Recognition of a molybdate transport regulator by an antibody Fv

A glutamate on one helix of the target lies against an antibody loop, which meets it with both backbone hydrogen bonds and leucine packing. The target is the molybdate transport system regulatory protein of Carboxydocella, possibly a single domain of it, and the binder is an Fv made of VH and VL chains. All structures and binding effects described here come from computation, not measurement.

Target sequence: MEVRWKAWLVYDDKAVGGSGLCALLKAIQQYGSLNQAAQKLGISYRQAWGRLRKAEAVLQRELVYKQTGGENGGGMSLTGDGERLLLFFEQMTAEINAVVSYWQQRKPF

Starting Fv: VH: QVQLQESGPGLVAPSQSLSITCTVSGFSLTDNPVNWVRQPPGKGLEWLGMILNLGFTHYNSALKSRLSISKDNSKSQVFLKMNSLHTDDTARYYCARAYFFASDYWGQGTTLTVSS VL: DIVLTQSPASLSASVGETVTITCRASGNIDANLAWYQQKQGKSPQLLVYYARKLADGVPSRFSGSGSGTQYSLKINSLQPDDFGSYYCQHADYQTSTFGGGTKLEIK

This is the structural model for those sequences.
């Protein structure tokens, strides 16, 4: 038997996103490109963009900004708010995993 | 103005115990985990363990039986204890703030010599 | 347990050259890799995290790359201040491990 958990953010009773949004923000930080981040996650560019825009609209905050032009075309990076949200998700996840690990050792089966 | 500073005994005999205090400023121990890392003279970096925001700890599996990490949030202090010291434990000991999974600010380190 | 193998163990280069240091993981670490610089007698300093993201204040002549099990740190146009030791690190908020290090020396 294995304990698993799931969490998602809510703002004014509207869903912002959960682990999927966190994975997207991490991939954007990692690759600097929404297209490469989408490829990493196995979703389309439109799905990735829609996920970001929905989260931003609910939060009324920008999580990413585009960097247009340059040698490699446009890029994307996290805003300060996007970075704080990603850090929040990662630290919360580490803490919850430690709690889950504690109870895994105490499961009845 | 994030700062970390290690303070320890300097010289300890084999089989005794080590206690090192990391005093932090410029951030709260409730906001960032802290890593402990050591470096033997002329050698590479070795992760010892970490303490998370809520006080959960993780340790290097090879050293776990000898290590204990704790903290006092109100005093901005993190503590490293290591039992049953060997001469191989001679090293410079660092505490470092975790940022994501990496360590973005490090103390200057404190040297421990284990010698009879 | 993830093991990181850095290569080369030591490297001599001249100011103005470009060098690449590699870090190979024993299993997929999904870009959870950081790079540090340590000058003689000093504490390590973070250069790169998430394999590719430069830490604040790090010159753009440093760049990280890689995925899966193979990662690299590239230093373009070496400056005198770049000589020292370099370490890769993998961590996942439960465990952490460092590579063996690469000493970069002036030729």
């Amino acid at each position: 038997m294995e304990v698993r958990w799931k969490a998602w953010l809510v703002y004014d009773d509207k869903a912002v996103g959960g682990s999927g949004l966190c994975a997207l923000l991490k991939a954007i930080q990692q690759y600097g490109s929404l297209n490469q981040a989408a490829q990493k996650l196995g979703i389309s560019y439109r799905q990735a963009w829609g996920r970001l825009r929905k989260a931003e609209a609910v939060l009324q905050r920008e999580l990413v900004y585009k960097q247009t032009g340059g040698e490699n075309g446009g890029g994307m990076s996290l805003t300060g708010d996007g970075e704080r949200l990603l850090l929040f998700f990662e630290q919360m996840t580490a803490e919850i995993n430690a709690v889950v690990s504690y109870w895994q050792q105490r499961k009845p089966f | 103005q994030v700062q970390l500073q290690e303070s320890g005994p300097g010289l300890v005999a084999p089989s005794q115990s080590l206690s090192i205090t990391c005093t932090v400023s410029g951030f709260s121990l409730t906001d960032n985990p802290v890593n402990w890392v050591r470096q033997p003279p002329g050698k590479g970096l070795e992760w010892l363990g970490m303490i998370l925001n809520l006080g959960f700890t993780h340790y290097n599996s090879a050293l776990k039986s000898r290590l204990s990490i704790s903290k006092d949030n109100s005093k901005s202090q993190v503590f490293l204890k290591m039992n049953s010291l060997h001469t191989d434990d001679t090293a410079r000991y660092y505490c470092a703030r975790a940022y994501f999974f990496a360590s973005d600010y490090w103390g200057q380190g404190t040297t421990l010599t284990v010698s009879s | 347990d993830i093991v990181l193998t850095q290569s080369p163990a030591s490297l001599s280069a001249s100011v103005g050259e470009t060098v690449t240091i590699t870090c190979r993981a024993s299993g997929n670490i999904d870009a959870n890799l950081a790079w540090y610089q340590q000058k003689q007698g000093k504490s390590p300093q973070l250069l790169v995290y998430y394999a590719r993201k430069l830490a604040d204040g790090v010159p753009s002549r440093f760049s990280g790359s890689g995925s899966g099990t193979q990662y690299s740190l590239k230093i373009n146009s070496l400056q005198p201040d770049d000589f020292g030791s370099y370490y890769c690190q993998h961590a996942d908020y439960q465990t952490s491990t460092f590579g063996g290090g690469t000493k970069l020396e002036i030729k």

Numbering is sequential along each chain and follows no antibody scheme. Binder residues carry a VH or VL label, and unlabelled residues belong to the target. The glutamate is E95, part of a helical stretch from E83 to V99 that mainly faces VH. VL mainly faces K26, Q29, Q30, Y31 and K40. Each mutant is built on the baseline, the best design so far, and compared with it.

1. The first mutant combines VH L54P and VH F56I in CDR-H2 with VL Y93D in CDR-L3. VH L54 packs on E95 and hydrogen bonds to it through the backbone, VH F56 rests on A98 and V99, and VL Y93 touches A94. Owing to these swaps, the complex is predicted to weaken greatly, and the baseline stays. No reliable pose emerges, so new contacts cannot be read. Proline has no backbone NH to donate and isoleucine has less reach than phenylalanine. Either could loosen CDR-H2, but no swap can be blamed individually.

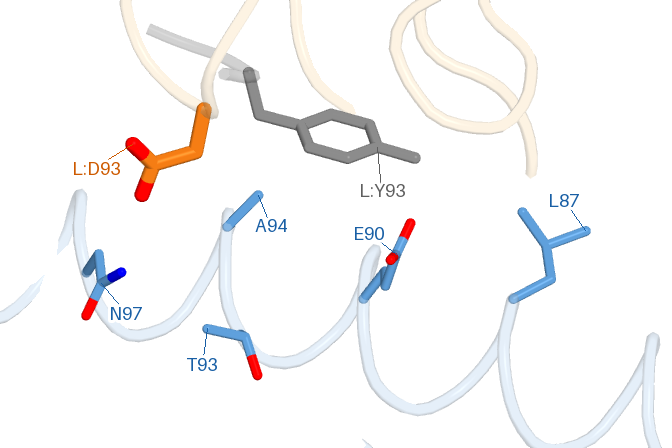
VL Y93D is laid onto the baseline pose near L87, E90, T93, A94 and N97, with the old side chain gray, the new one orange and target residues blue. Dashes in these pictures mark polar contacts in a single prediction; only those that persist from model to model count as bonds in the text.

2. VH L52M and VH N53D alter neighbors in CDR-H2. VH L52 lies against A94 and E95, and the backbone of VH N53 hydrogen bonds to E95. The predicted outcome for engagement of the target is a large loss, and the pair is discarded. The model finds no trustworthy placement. Aspartate brings a negative charge close to E95, which may repel it, while flexible methionine may fit less snugly than leucine.

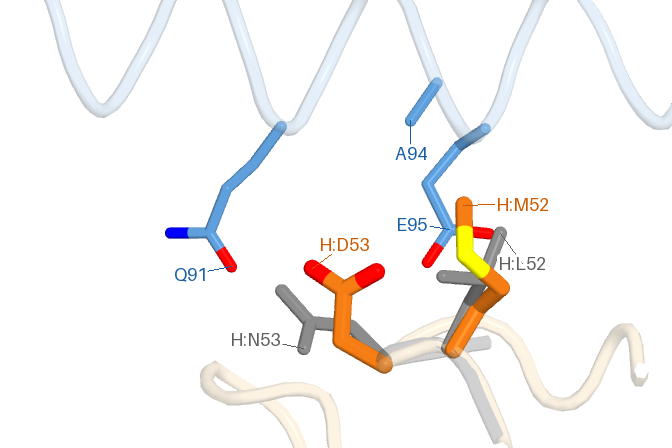
VH L52M and VH N53D are laid onto the baseline pose beside Q91, A94 and E95.

3. This mutant carries VH F100I, VL R52S and VL Y93R. In CDR-H3, VH F100 spreads over E83, L86, L87 and E90. In CDR-L2, VL R52 packs on Q30 and Y31 and hydrogen bonds to the Q30 backbone, while VL Y93 touches A94. Predicted affinity declines steeply from the baseline, which is kept. The pose is too uncertain to interpret. Shortening large side chains on both parts of the site plausibly removes much packing, though the arginine introduced near A94 may also matter.

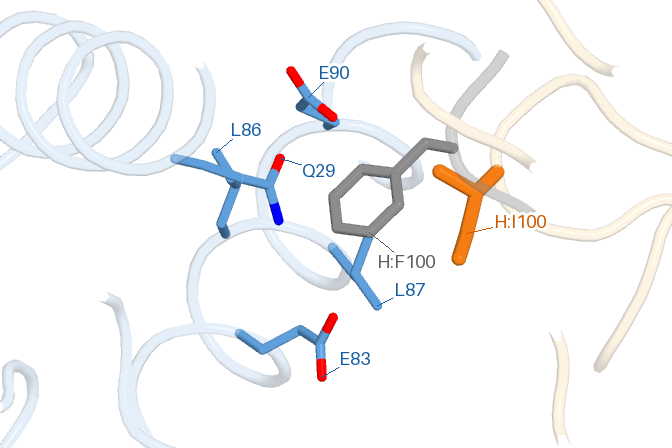
VH F100I is shown with Q29, E83, L86, L87 and E90.

4. VH Y99I and VL Y93D replace tyrosines that pack on L87 and A94, respectively. The mutant should bind the target more tightly than the baseline, according to the prediction, and both swaps are carried forward. VH I99 still packs on L87, and VL D93 keeps the A94 contact while adding a hydrogen bond to N97. Nearby, VH F101 takes over from VH F100 in packing on E90. Isoleucine suits a leucine surface and a carboxylate can accept a bond from an asparagine amide, so either swap may help. VL Y93D now seems unlikely to explain mutant 1 by itself.

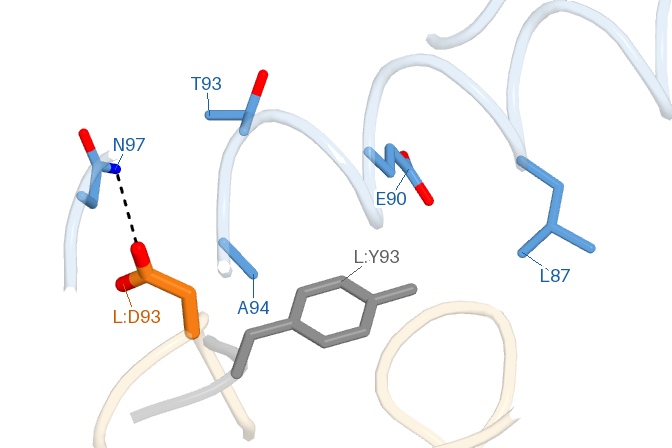
VL Y93D is shown with L87, E90, T93, A94 and N97.

5. Here VH D31N in CDR-H1 and VL N32Q in CDR-L1 are examined. The backbone of VH D31 hydrogen bonds to Q91, and VL N32 hydrogen bonds to K26. Computed binding is sharply diminished, so neither swap is kept. No dependable pose is obtained, which is surprising for such conservative changes. The longer glutamine may misplace its amide relative to K26, or the charge of VH D31 may matter in a way its contact does not reveal.

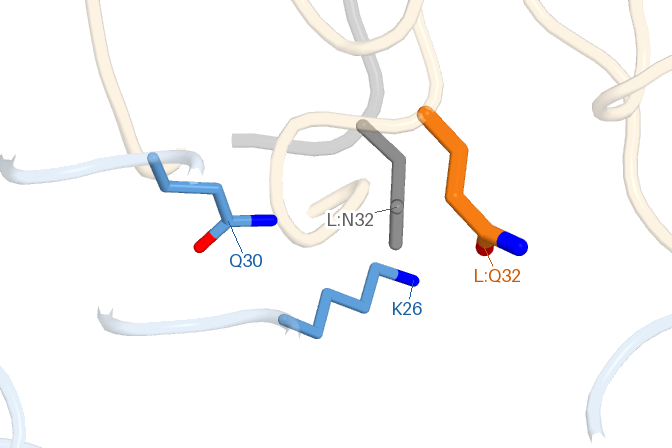
VL N32Q is shown with K26 and Q30.

6. VL A51V enlarges a CDR-L2 residue that has no consistent contact with the target. Owing to this swap alone, the modelled complex strengthens, and the mutant becomes the baseline. VL V51 now packs on Q30. The surroundings also shift: VL A31 reaches K26, VL Y50 reaches L87 and VH F100 regains E90, while VH I99 and VH F100 leave L87 and VH N53 loses a hydrogen bond to Q91. The likely explanation is that a compact nonpolar side chain fills spare room beside Q30, although the wider rearrangement may contribute.

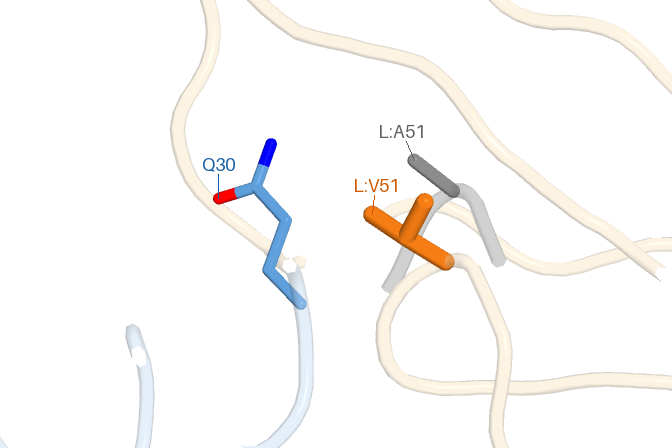
VL A51V is shown beside Q30.

7. VH N53I, VH F101H and VL Y50N are introduced together. VH N53 holds E95 through its backbone, VH F101 has no persistent contact in this baseline, and VL Y50 packs on K26, Q29, L86 and L87. The predicted outcome for engagement is an improvement, and all three swaps join the baseline. VH I53 preserves the backbone bond and adds packing on Q91, whereas VH H101 only grazes K26 and E90. VL N50 packs on K26 and Q30 and hydrogen bonds to Q29 and the K26 backbone. VH I99 returns to L87, and VH F100 trades E90 for E83. A small amide seems well matched to the polar patch around Q29, but the credit belongs to the set.

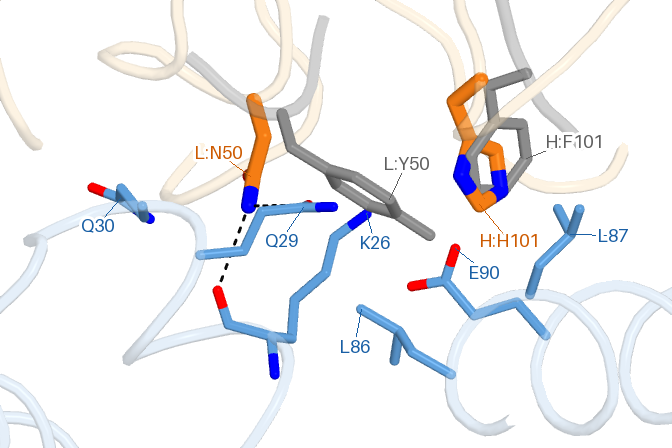
VL Y50N and VH F101H are shown with K26, Q29, Q30, L86, L87 and E90.

8. VH F56W and VH F100K replace the phenylalanine on A98 and V99 and the one on E83, L86 and L87. Affinity is predicted to fall far below the baseline, and the mutant is dropped. Its position on the target is unresolved. Lysine could in principle pair with E83, but it would cover the leucines poorly, and tryptophan may be too broad for the surface at A98 and V99.

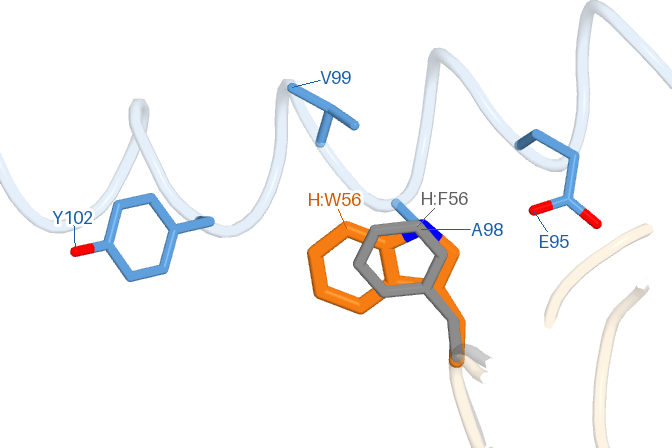
VH F56W is laid onto the baseline pose near the target's E95, A98, V99 and Y102.

9. VH I99Y and VL N50Y restore two starting tyrosines. VH I99 packs on L87, while VL N50 packs on K26 and Q30 and bonds to Q29 and the K26 backbone. This mutant is expected to bind less tightly than the baseline, which stands. VH Y99 still touches L87. VL Y50 packs on K26, Q29 and L86 and hydrogen bonds to E90, but the asparagine's bonds are gone, as is a backbone bond from VL D30 to Q30. The ring's contacts may not repay these losses, though VH Y99 could share responsibility.

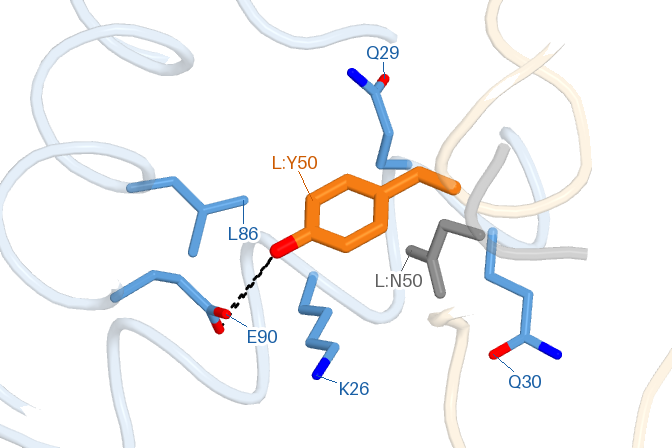
VL N50Y is shown with K26, Q29, Q30, L86 and E90.

10. Here VL N32D, VL N50Y and VL D93S are examined. VL N32 bonds to K26, VL N50 bonds to Q29 and the K26 backbone, and VL D93 touches A94 and bonds to N97. Predicted binding is diminished, and the baseline is retained. VL D32 forms a salt bridge with K26, and VL Y50 again exchanges the asparagine's bonds for one to E90. VL S93 keeps A94 but loses N97. The salt bridge apparently cannot offset the other changes. Both mutants that restore VL Y50 fare worse, which supports asparagine there without isolating its effect.

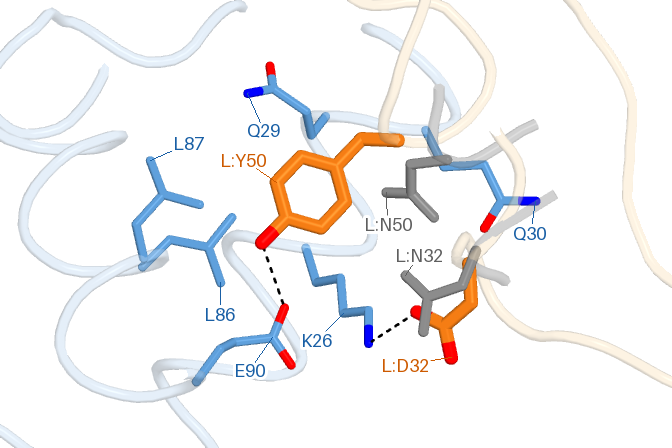
VL N50Y and VL N32D are shown with K26, Q29, Q30, L86, L87 and E90.

11. VH L52Y and VL V51H put rings in place of aliphatic side chains, the first packing on A94 and E95 and the second on Q30. With these swaps the computed complex weakens severely, and both are set aside. VH Y52 keeps the leucine's partners, and VL H51 touches Y31 as well as Q30. However, VH I53 loses its backbone bond to E95, and VL N50 bonds to K26 without holding its backbone any longer. The added bulk may displace the neighboring residues in each loop.

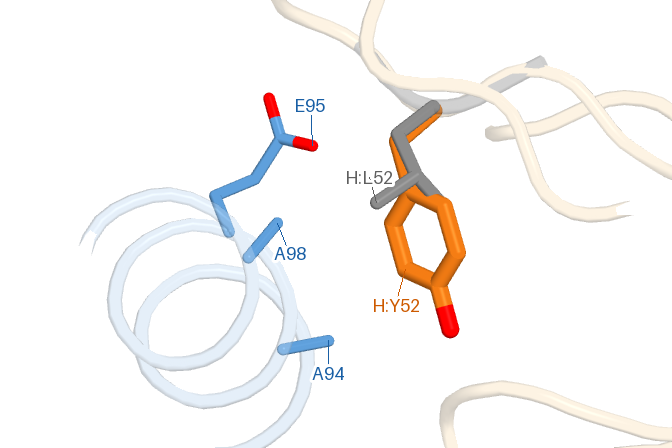
VH L52Y is shown with A94, E95 and A98.

12. VL D30E lengthens an acidic CDR-L1 residue that packs on K40, forms a salt bridge with it and makes a backbone hydrogen bond to Q30. The predicted outcome for engagement is essentially no change, and the baseline keeps aspartate. VL E30 retains only the salt bridge. This suggests that a flexible lysine can meet a carboxylate at either length and that the other contacts add little.

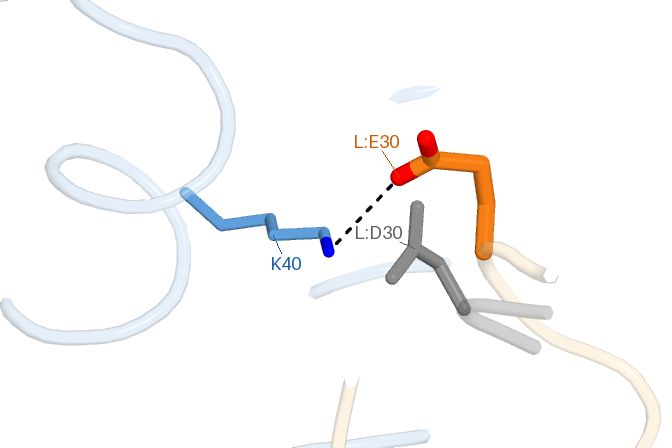
VL D30E is shown with K40.

13. This mutant joins VH L52E, VH F56M and VL N32D. The old residues pack on A94 and E95, pack on A98 and V99, and hydrogen bond to K26, respectively. Modelled affinity declines heavily, leaving the baseline in place. No credible pose results. Since VL D32 is compatible with a bound pose in mutant 10, suspicion falls on CDR-H2, where glutamate would face the like charge of E95 and methionine lacks a flat packing surface.

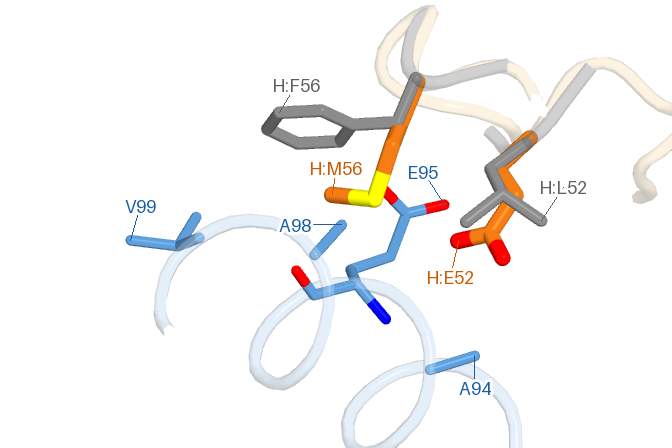
VH L52E and VH F56M are laid onto the baseline pose with A94, E95, A98 and V99.

14. VH P33V, VL N32L and VL Y49G come together. VH P33 in CDR-H1 only brushes Q91, VL N32 hydrogen bonds to K26, and the framework residue VL Y49 packs on Q29. The mutant is predicted to bind far less tightly than the baseline and is not kept. The model cannot place it with confidence. Leucine cannot accept a hydrogen bond from K26, glycine removes the ring against Q29, and losing proline may relax CDR-H1. Any of these could contribute.

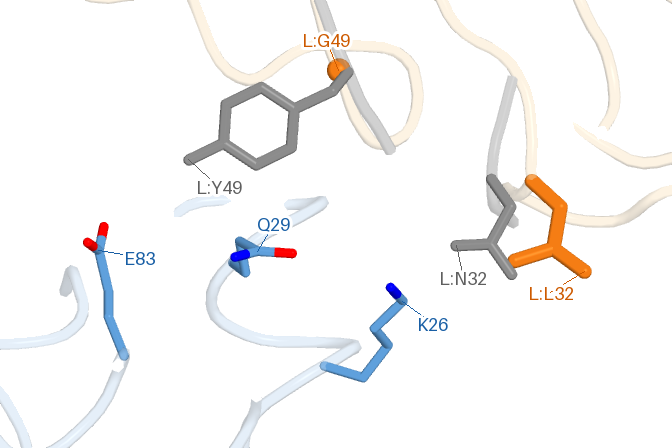
VL N32L and VL Y49G are laid onto the baseline pose near K26, Q29 and E83.

15. Here VH H101N, VL V51Q and VL R52H are examined. VH H101 lightly touches K26 and E90, VL V51 packs on Q30, and VL R52 packs on Q30 and Y31. Computed binding is greatly diminished, and the baseline holds. VH N101 just skims K26. VL Q51 bonds to the Q30 backbone, VL H52 packs on Q30 and bonds to the Q29 backbone, and VL K53 gains a salt bridge with E83. Against this, the Y31 contact disappears, VL N50 loses the K26 backbone, VL Y49 leaves Q29 and VH L52 leaves A94. As in mutant 11, a larger polar residue at VL position 51 accompanies a disturbed CDR-L2, and the new bonds seem a poor exchange.

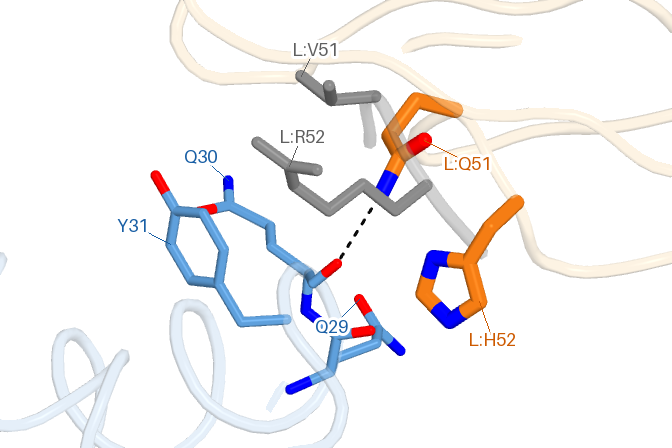
VL R52H and VL V51Q are shown with Q29, Q30 and Y31.

The best design overall is mutant 7, which differs from the start by VH N53I, VH Y99I, VH F101H, VL Y50N, VL A51V and VL Y93D. It is predicted to bind far better than the starting Fv, and its interface is modelled with confidence.

Final Fv: VH: QVQLQESGPGLVAPSQSLSITCTVSGFSLTDNPVNWVRQPPGKGLEWLGMILILGFTHYNSALKSRLSISKDNSKSQVFLKMNSLHTDDTARYYCARAIFHASDYWGQGTTLTVSS VL: DIVLTQSPASLSASVGETVTITCRASGNIDANLAWYQQKQGKSPQLLVYNVRKLADGVPSRFSGSGSGTQYSLKINSLQPDDFGSYYCQHADDQTSTFGGGTKLEIK

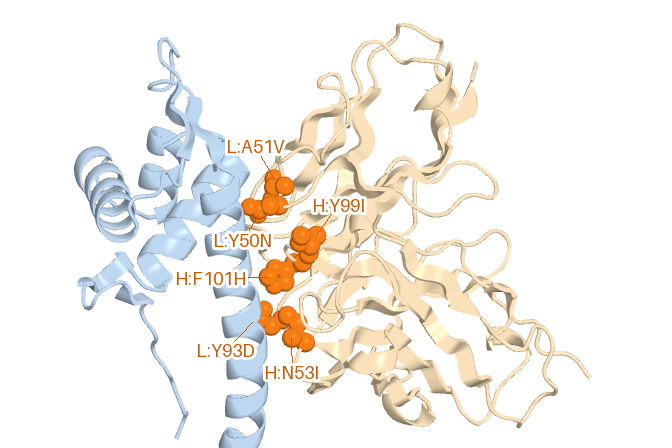
The whole final complex is shown with the target pale blue, the binder pale orange and the side chains that differ from the start as orange spheres.

Along the stretch from E83 to V99, the predictions favor nonpolar side chains supported by well-placed hydrogen bonds. VH L52, VH I53 and VH L54 cover Q91, A94 and E95, with the backbone of the last two bonding to E95. Phenylalanine is favored at VH position 56 over A98 and V99, and at VH position 100 over E83, L86 and L87. VH I99 adds aliphatic packing on L87, and VL D93 supplies an acceptor for N97.

Around K26 and Q30, the predictions favor small amides at VL positions 32 and 50, a compact valine at VL position 51, and the long side chains of VL Y49 and VL R52 against Q29, Q30 and Y31. Either acidic residue at VL position 30 serves K40.

They disfavor acids or proline in CDR-H2 near E95, replacement of either phenylalanine, a ring at VH position 52, larger polar residues at VL position 51, and new salt bridges gained at the cost of existing packing and backbone bonds. Only VL A51V and VL D30E are tested alone, so the other preferences are inferences from swaps made in combination.